# Side-chain changes in a minibinder against an Acidobacteriota transferase domain

A phenylalanine near the target's N-terminus stood at the heart of the binding site, where both of the binder's contacting helices met it. The target was a PII-uridylyltransferase/glutamine-synthetase adenylyltransferase domain-containing protein from Acidobacteriota, and the binder was a 65-residue miniprotein. All structures and all shifts in binding came from computation, not experiment.

Target sequence, possibly a single domain of the protein: MLDVYFATRYLQLRDRVPDEDDDRSTRGVLDRLYEAGSIETEDYAAMRDGYALLRALEHHLRLIVGRSTKLPATDHPALRDLARKLNYASANHLTEDLSAHMKKIRAAYDHITKG

Starting binder: QSLAEKIRRLMREELKYQLKIVPKLKGKLSDDQLKILKRLARNHFNEYGEDYGITEEEYDAIMNA

Structure prediction before any mutation:
Amino acid sequence: MLDVYFATRYLQLRDRVPDEDDDRSTRGVLDRLYEAGSIETEDYAAMRDGYALLRALEHHLRLIVGRSTKLPATDHPALRDLARKLNYASANHLTEDLSAHMKKIRAAYDHITKG
Amino acid sequence: QSLAEKIRRLMREELKYQLKIVPKLKGKLSDDQLKILKRLARNHFNEYGEDYGITEEEYDAIMNA
């Protein structure tokens, strides 16, 4: 799933923050960029929290549709429980929270790439 | 609108937005560094583009902006 990759890779290249051989996860990269001073606290939190939701969503979708990246054309019966599995009261609450996280990620990207 | 359709639309908007970052980084990175990001963009488009409804033509237009 395409989440925060471009901003993190830009910052890694700009600030020469290498990958760790034993931790190349997006969360690990974000933590190292923050420790290096490459991203501010609000941008780090926005990308960290938004990535966590996107990762959890991808994990549950893979359980429903296997290792495919494709979503079903219509709601699969197991999709009806997706919001509950992610601790949302409804599908609408899930999609509203996802949209809110994406807006915060976009604001972080704009801030990071502006300079 | 189904849940799957809502999620697909949100992910399509996110993928397009992230791809649009790459040309904005022109002049902020060396040509070799930008080439690395362009390769990453191509790999993500190949993996996710079809599912989220981004055509090859739309991808090329974004990356060449």
């Amino acid at each position: 799933m395409l989440d925060v990759y471009f901003a993190t890779r830009y910052l890694q290249l700009r600030d020469r923050v290498p990958d760790e051989d034993d931790d190349r996860s997006t969360r690990g990269v974000l933590d190292r960029l923050y420790e290096a001073g490459s991203i501010e606290t609000e941008d780090y939190a926005a990308m960290r929290d938004g990535y966590a939701l996107l990762r959890a969503l991808e994990h549950h979708l893979r359980l429903i549709v296997g290792r495919s990246t494709k979503l079903p054309a219509t709601d699969h019966p197991a999709l009806r429980d997706l919001a509950r599995k992610l601790n949302y009261a409804s599908a609408n609450h899930l999609t509203e929270d996802l949209s809110a996280h994406m807006k915060k990620i976009r604001a972080a990207y704009d801030h990071i790439t502006k300079g | 609108q189904s849940l799957a359709e809502k999620i697909r639309r949100l992910m399509r908007e996110e993928l397009k937005y992230q791809l649009k970052i790459v040309p904005k980084l022109k002049g902020k990175l060396s040509d070799d560094q930008l080439k690395i990001l362009k390769r990453l963009a191509r790999n993500h488009f190949n993996e996710y583009g079809e599912d989220y409804g981004i055509t090859e033509e739309e991808y090329d237009a974004i990356m060449n902006a």

The binder's first helix ran from the target loop around D75, across L98 and M102, to Y109 and T113. Its second helix returned past target L13, R9 and Y5 toward K70. Each trial changed the template, meaning the best binder so far, and was judged against it.

## 1. L19A and D51M

With L19A and D51M, the binder was predicted to hold the target about as firmly. In the first helix, alanine gave up leucine's contact with target F6. In the second, methionine left target K70 for L61, R62, V65 and L71, adding a backbone hydrogen bond with L71. Gains may have offset losses, and neither change was kept.

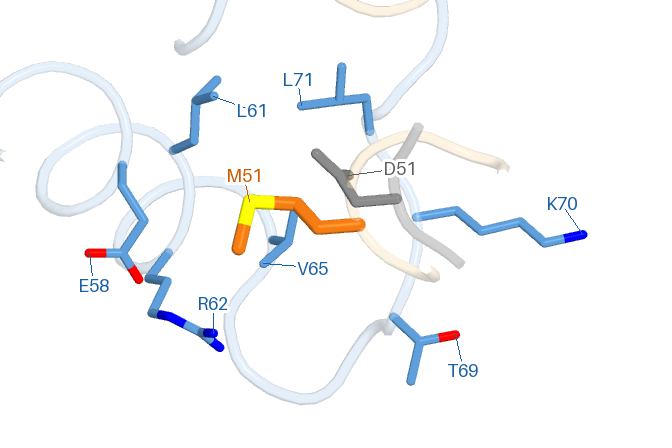
D51M near target L61, R62, V65 and L71, with the old binder laid onto the new pose (old side chain gray, new orange, target residues blue). The close-ups each come from a single predicted structure, whose polar contacts are dashed; the text follows the consensus of the predictions, so the two can differ.

## 2. I21V

After I21V, the binder was expected to bind more loosely. The shorter side chain, late in the first helix, still met target Y109 and also touched T113, so local contacts did not explain the decline. Farther away, the binder's backbone lost its hydrogen bonds to target D75. The template kept isoleucine.

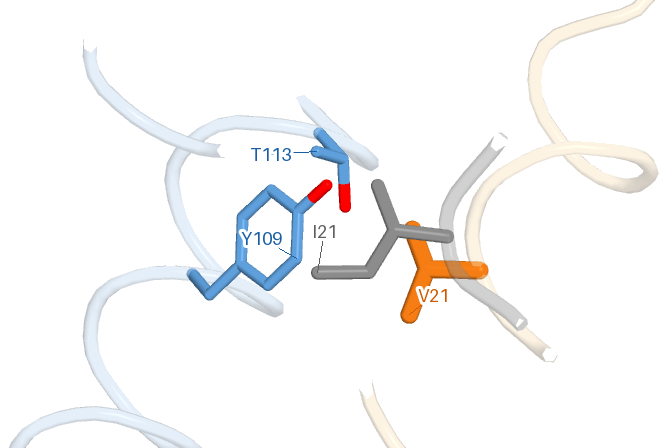
I21V beside target Y109 and T113.

## 3. I7R and L25F

Predicted binding after I7R and L25F was far worse than the template's. The variant could not be placed reliably on the target. Binder I7 had rested against target L57 and L71, and binder L25 against Y10 and T113. Burying a charge among leucines was a plausible cost, although this trial could not separate the changes. Both were dropped.

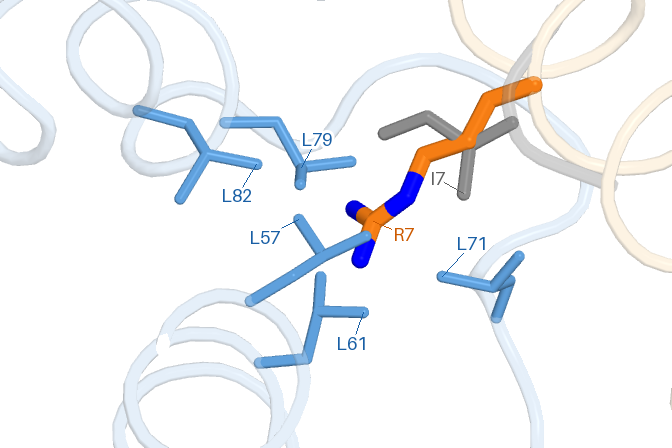
I7R among target L57, L61, L71, L79 and L82, with the variant laid onto the template's pose.

## 4. I21A

For I21A, computed binding was sharply down. No dependable bound arrangement emerged, and the change was discarded. Isoleucine, valine and alanine thus fared progressively worse, suggesting that this position needed enough hydrophobic bulk to cover the ring of target Y109.

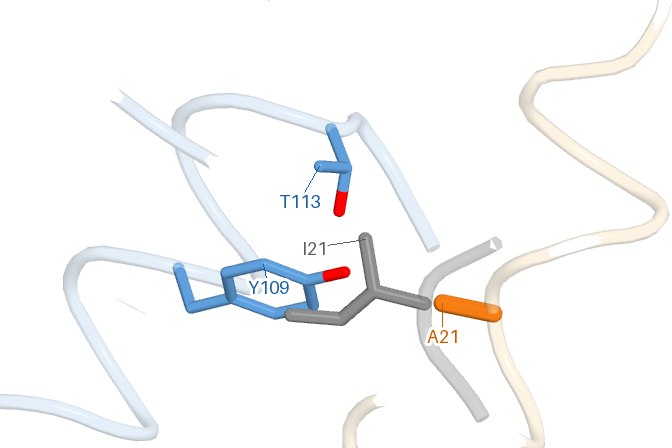
I21A with target Y109 and T113.

## 5. S2E

With S2E, the modelled binder held the target less firmly. Serine, just ahead of the first helix, had lain against target D75. Glutamate only grazed T74, and the backbone of binder L3 and A4 stopped bonding to D75. Serine often caps the start of a helix, and a long side chain may have fitted this junction poorly. Serine stayed.

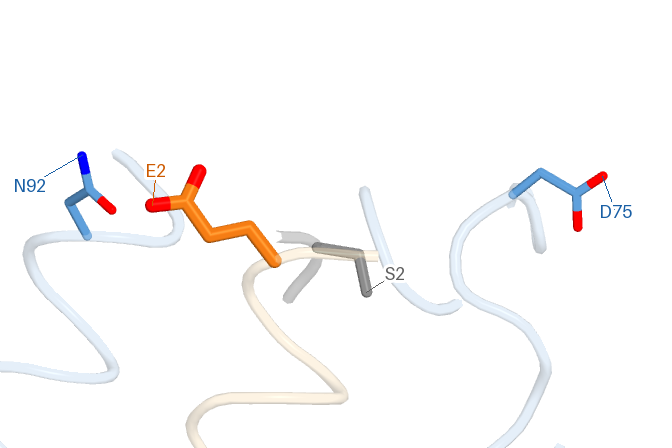
S2E near target D75 and N92.

## 6. L3A

After L3A, looser binding was predicted. At the start of the first helix, leucine had contacted target L82 and A91, whereas alanine reached only A91. Binder I7 shifted partners, and binder K6 lost its hydrogen bond to target N92. Leucine probably helped seat this end of the helix, and it was retained.

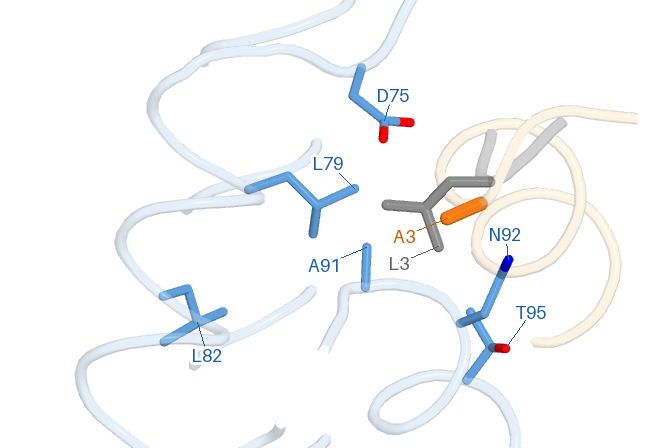
L3A near target D75, L82, A91 and N92.

## 7. Y17V and L40V

Modelled binding after Y17V and L40V fell below the template's. Midway along the first helix, V17 still touched target R106 and Y109 but lacked tyrosine's hydrogen bonds to D110 and the R106 backbone. In the second helix, position 40 moved from target R9 to Y5 and F6. The missing hydroxyl was a possible cause, though neither change was tested alone. Neither was kept.

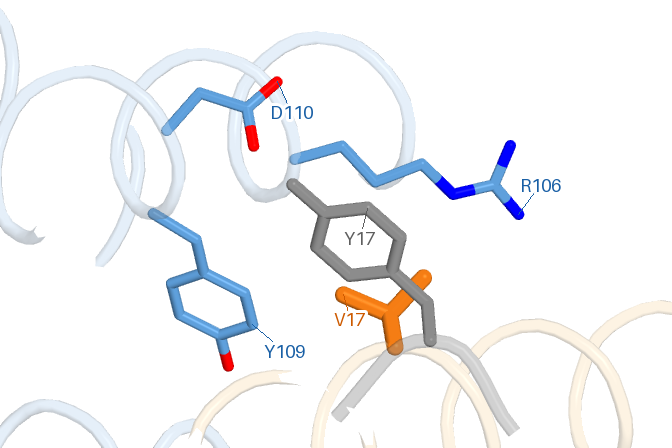
Y17V against target R106, Y109 and D110.

## 8. H44Q

For H44Q, predicted binding was essentially flat. This second-helix position exchanged target Y5 for F6, while binder L40 picked up Y5. Both aromatic rings remained in contact, which may explain the tolerance. The template was unchanged.

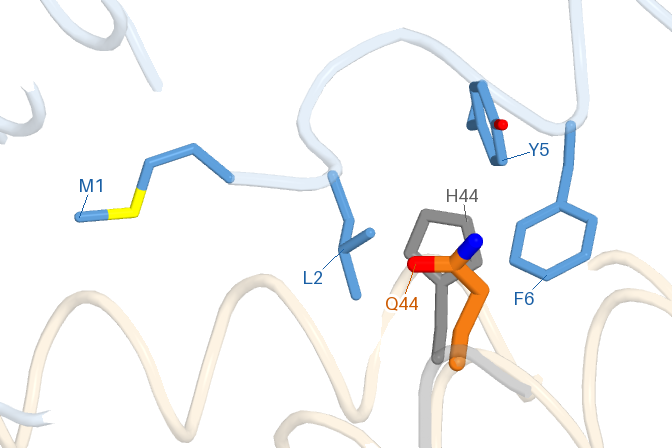
H44Q beside target Y5 and F6.

## 9. S2K and L29Y

With S2K and L29Y, the binder was predicted to hold the target far less firmly. Its placement was too uncertain to assign contacts. Binder S2 had adjoined target D75, and L29, in the loop between the helices, had nestled against target Y10 and L13. Losing serine again, crowding the loop with tyrosine, or both could have been responsible. The pair was rejected.

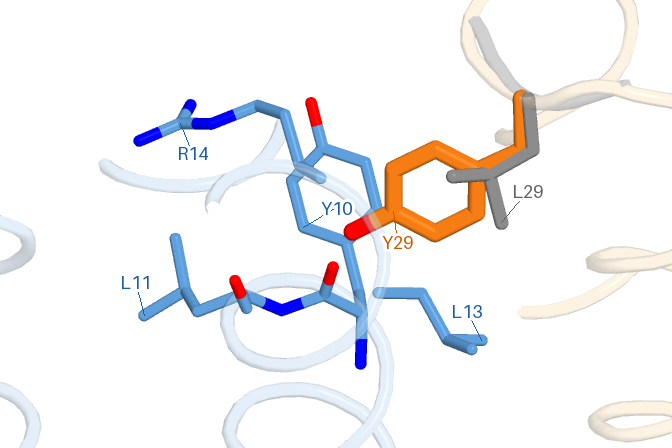
L29Y near target Y10, L13 and R14, with the variant laid onto the template's pose.

## 10. Q18E and H44E

After Q18E and H44E, the binder was expected to bind much as before. In the first helix, position 18 stayed against target F6 and Y109, trading a hydrogen bond to the D3 backbone for one to Y109. Binder E44 moved from target Y5 to F6, as glutamine had. The added charges appeared tolerable but were not carried forward.

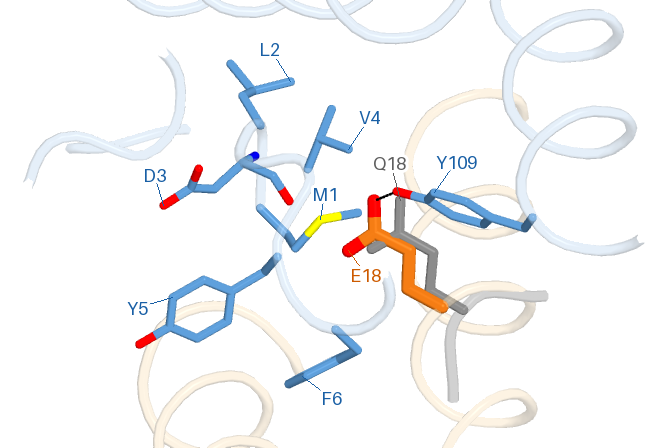
Q18E among target D3, F6 and Y109.

## 11. L25F

Computed binding after L25F alone was worse than the template's. At the end of the first helix, phenylalanine met the same target residues as leucine, Y10 and T113, so the contacts gave no clear cause. The decline was milder than in trial 3, implying that I7R had added harm there. Leucine remained.

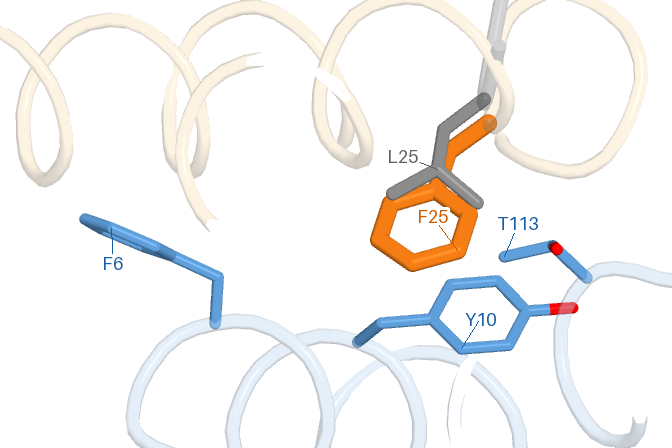
L25F near target F6, Y10 and T113.

## 12. E14F

For E14F, predicted binding was up. Glutamate, in the middle of the first helix, had touched target M102 and formed a salt bridge with R106. Phenylalanine gave up that bridge and settled against L54, M102 and I105. Covering this nonpolar patch apparently outweighed the ion pair. The binder's backbone bonds to target D75 also vanished, so their loss alone was unlikely to explain earlier declines. This variant became the template.

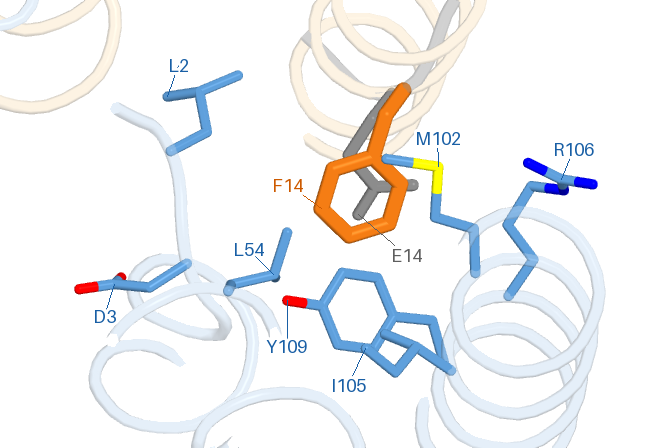
E14F among target L54, M102, I105 and R106.

## 13. A4L and E5Q

With A4L and E5Q, the modelled binder held the target about as firmly as the new template. Both positions, early in the first helix, had touched target T74. Leucine instead reached L71, P72 and L79, while glutamine found no lasting partner. The extra hydrophobic contact brought no net benefit in this pairing, and neither change was adopted.

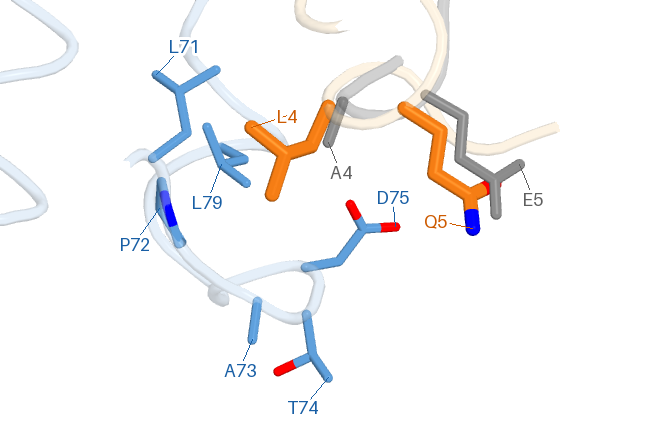
A4L and E5Q beside target L71, P72, T74 and L79.

## 14. L37F and A41L

After L37F and A41L, much looser binding was predicted. In the second helix, F37 kept target R9 and Y10 and added F6 and L13, while L41 stayed on F6. Elsewhere, binder F14 lost target L54, and binder R8 no longer lay against L71. The larger side chains may have wedged the binder out of its seat despite touching more locally. Both were discarded.

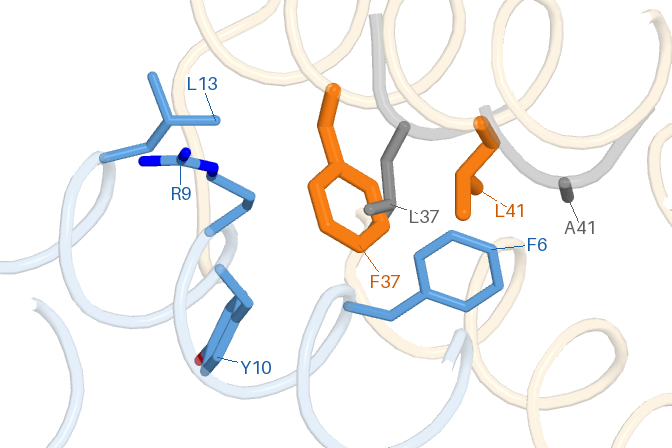
L37F and A41L against target F6, R9, Y10 and L13.

## 15. K24R and Y52R

Predicted binding after K24R and Y52R was better than the template's. Late in the first helix, lysine had lacked a stable partner, whereas R24 formed a salt bridge with target D110 and a hydrogen bond to T113. In the second helix, R52 preserved tyrosine's contact with target L71 and added a hydrogen bond to the T69 backbone. Arginine's reach and hydrogen-donating tip plausibly suited both sites, but their contributions were not separated. Both changes joined E14F in the template.

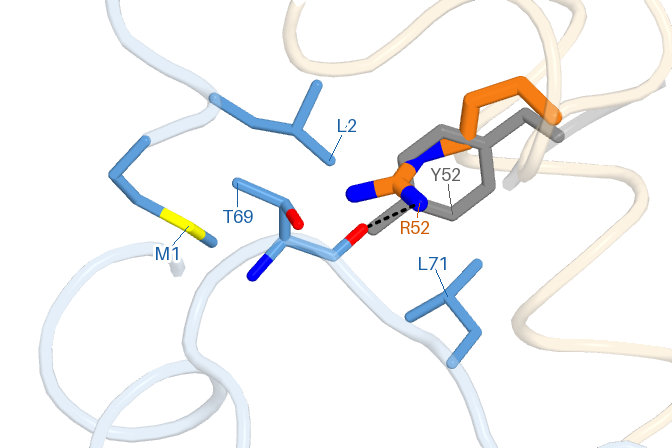
Y52R near target T69 and L71.

## 16. Q18R and Y48F

For Q18R and Y48F, computed binding was about level. Binder R18 kept target F6 and gained a salt bridge with D3. In the second helix, F48 stayed on target T69 but lost tyrosine's contact with M1, including a hydrogen bond to its backbone. The effects may have cancelled, and the template stood.

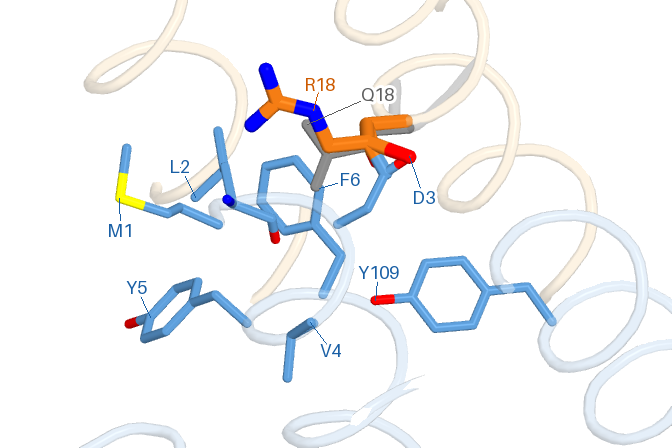
Q18R near target D3, F6 and Y109.

## The final design and what the target favored

The best design came from trial 15 and carried E14F, K24R and Y52R. It was predicted to bind far better than the starting binder, with a confidently modelled interface.

Final binder: QSLAEKIRRLMREFLKYQLKIVPRLKGKLSDDQLKILKRLARNHFNEYGEDRGITEEEYDAIMNA

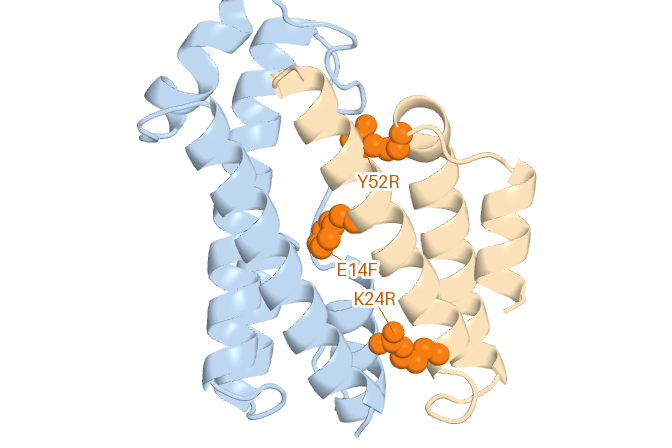
The final complex, with the target pale blue, the binder pale orange, and the E14F, K24R and Y52R side chains as orange spheres.

The predictions favored a continuous hydrophobic face on the binder's first helix. L3, I7, L10 and M11 covered the target's leucine-rich surface, an aromatic ring at position 14 met target L54, M102 and I105, and I21 covered Y109. Size mattered in both directions: leucine outperformed alanine at binder position 3 and phenylalanine at 25, while isoleucine outperformed smaller residues at 21.

Around that core, the predictions favored side chains able to reach polar partners. Binder Y17 and R24 engaged target D110, and binder R8 and R52 bonded to the backbone of the target loop from T69 to P72, although support for these came only from contacts and paired changes. Binder positions 18 and 44, beside target F6, accepted several polar residues.

The predictions argued against trimming the hydrophobic anchors or replacing binder S2 with a long charged residue. With less certainty, because the changes came in pairs, they also disfavored a charge at position 7, tyrosine at 29, and extra bulk at 37 and 41, where the second helix lay close against the target.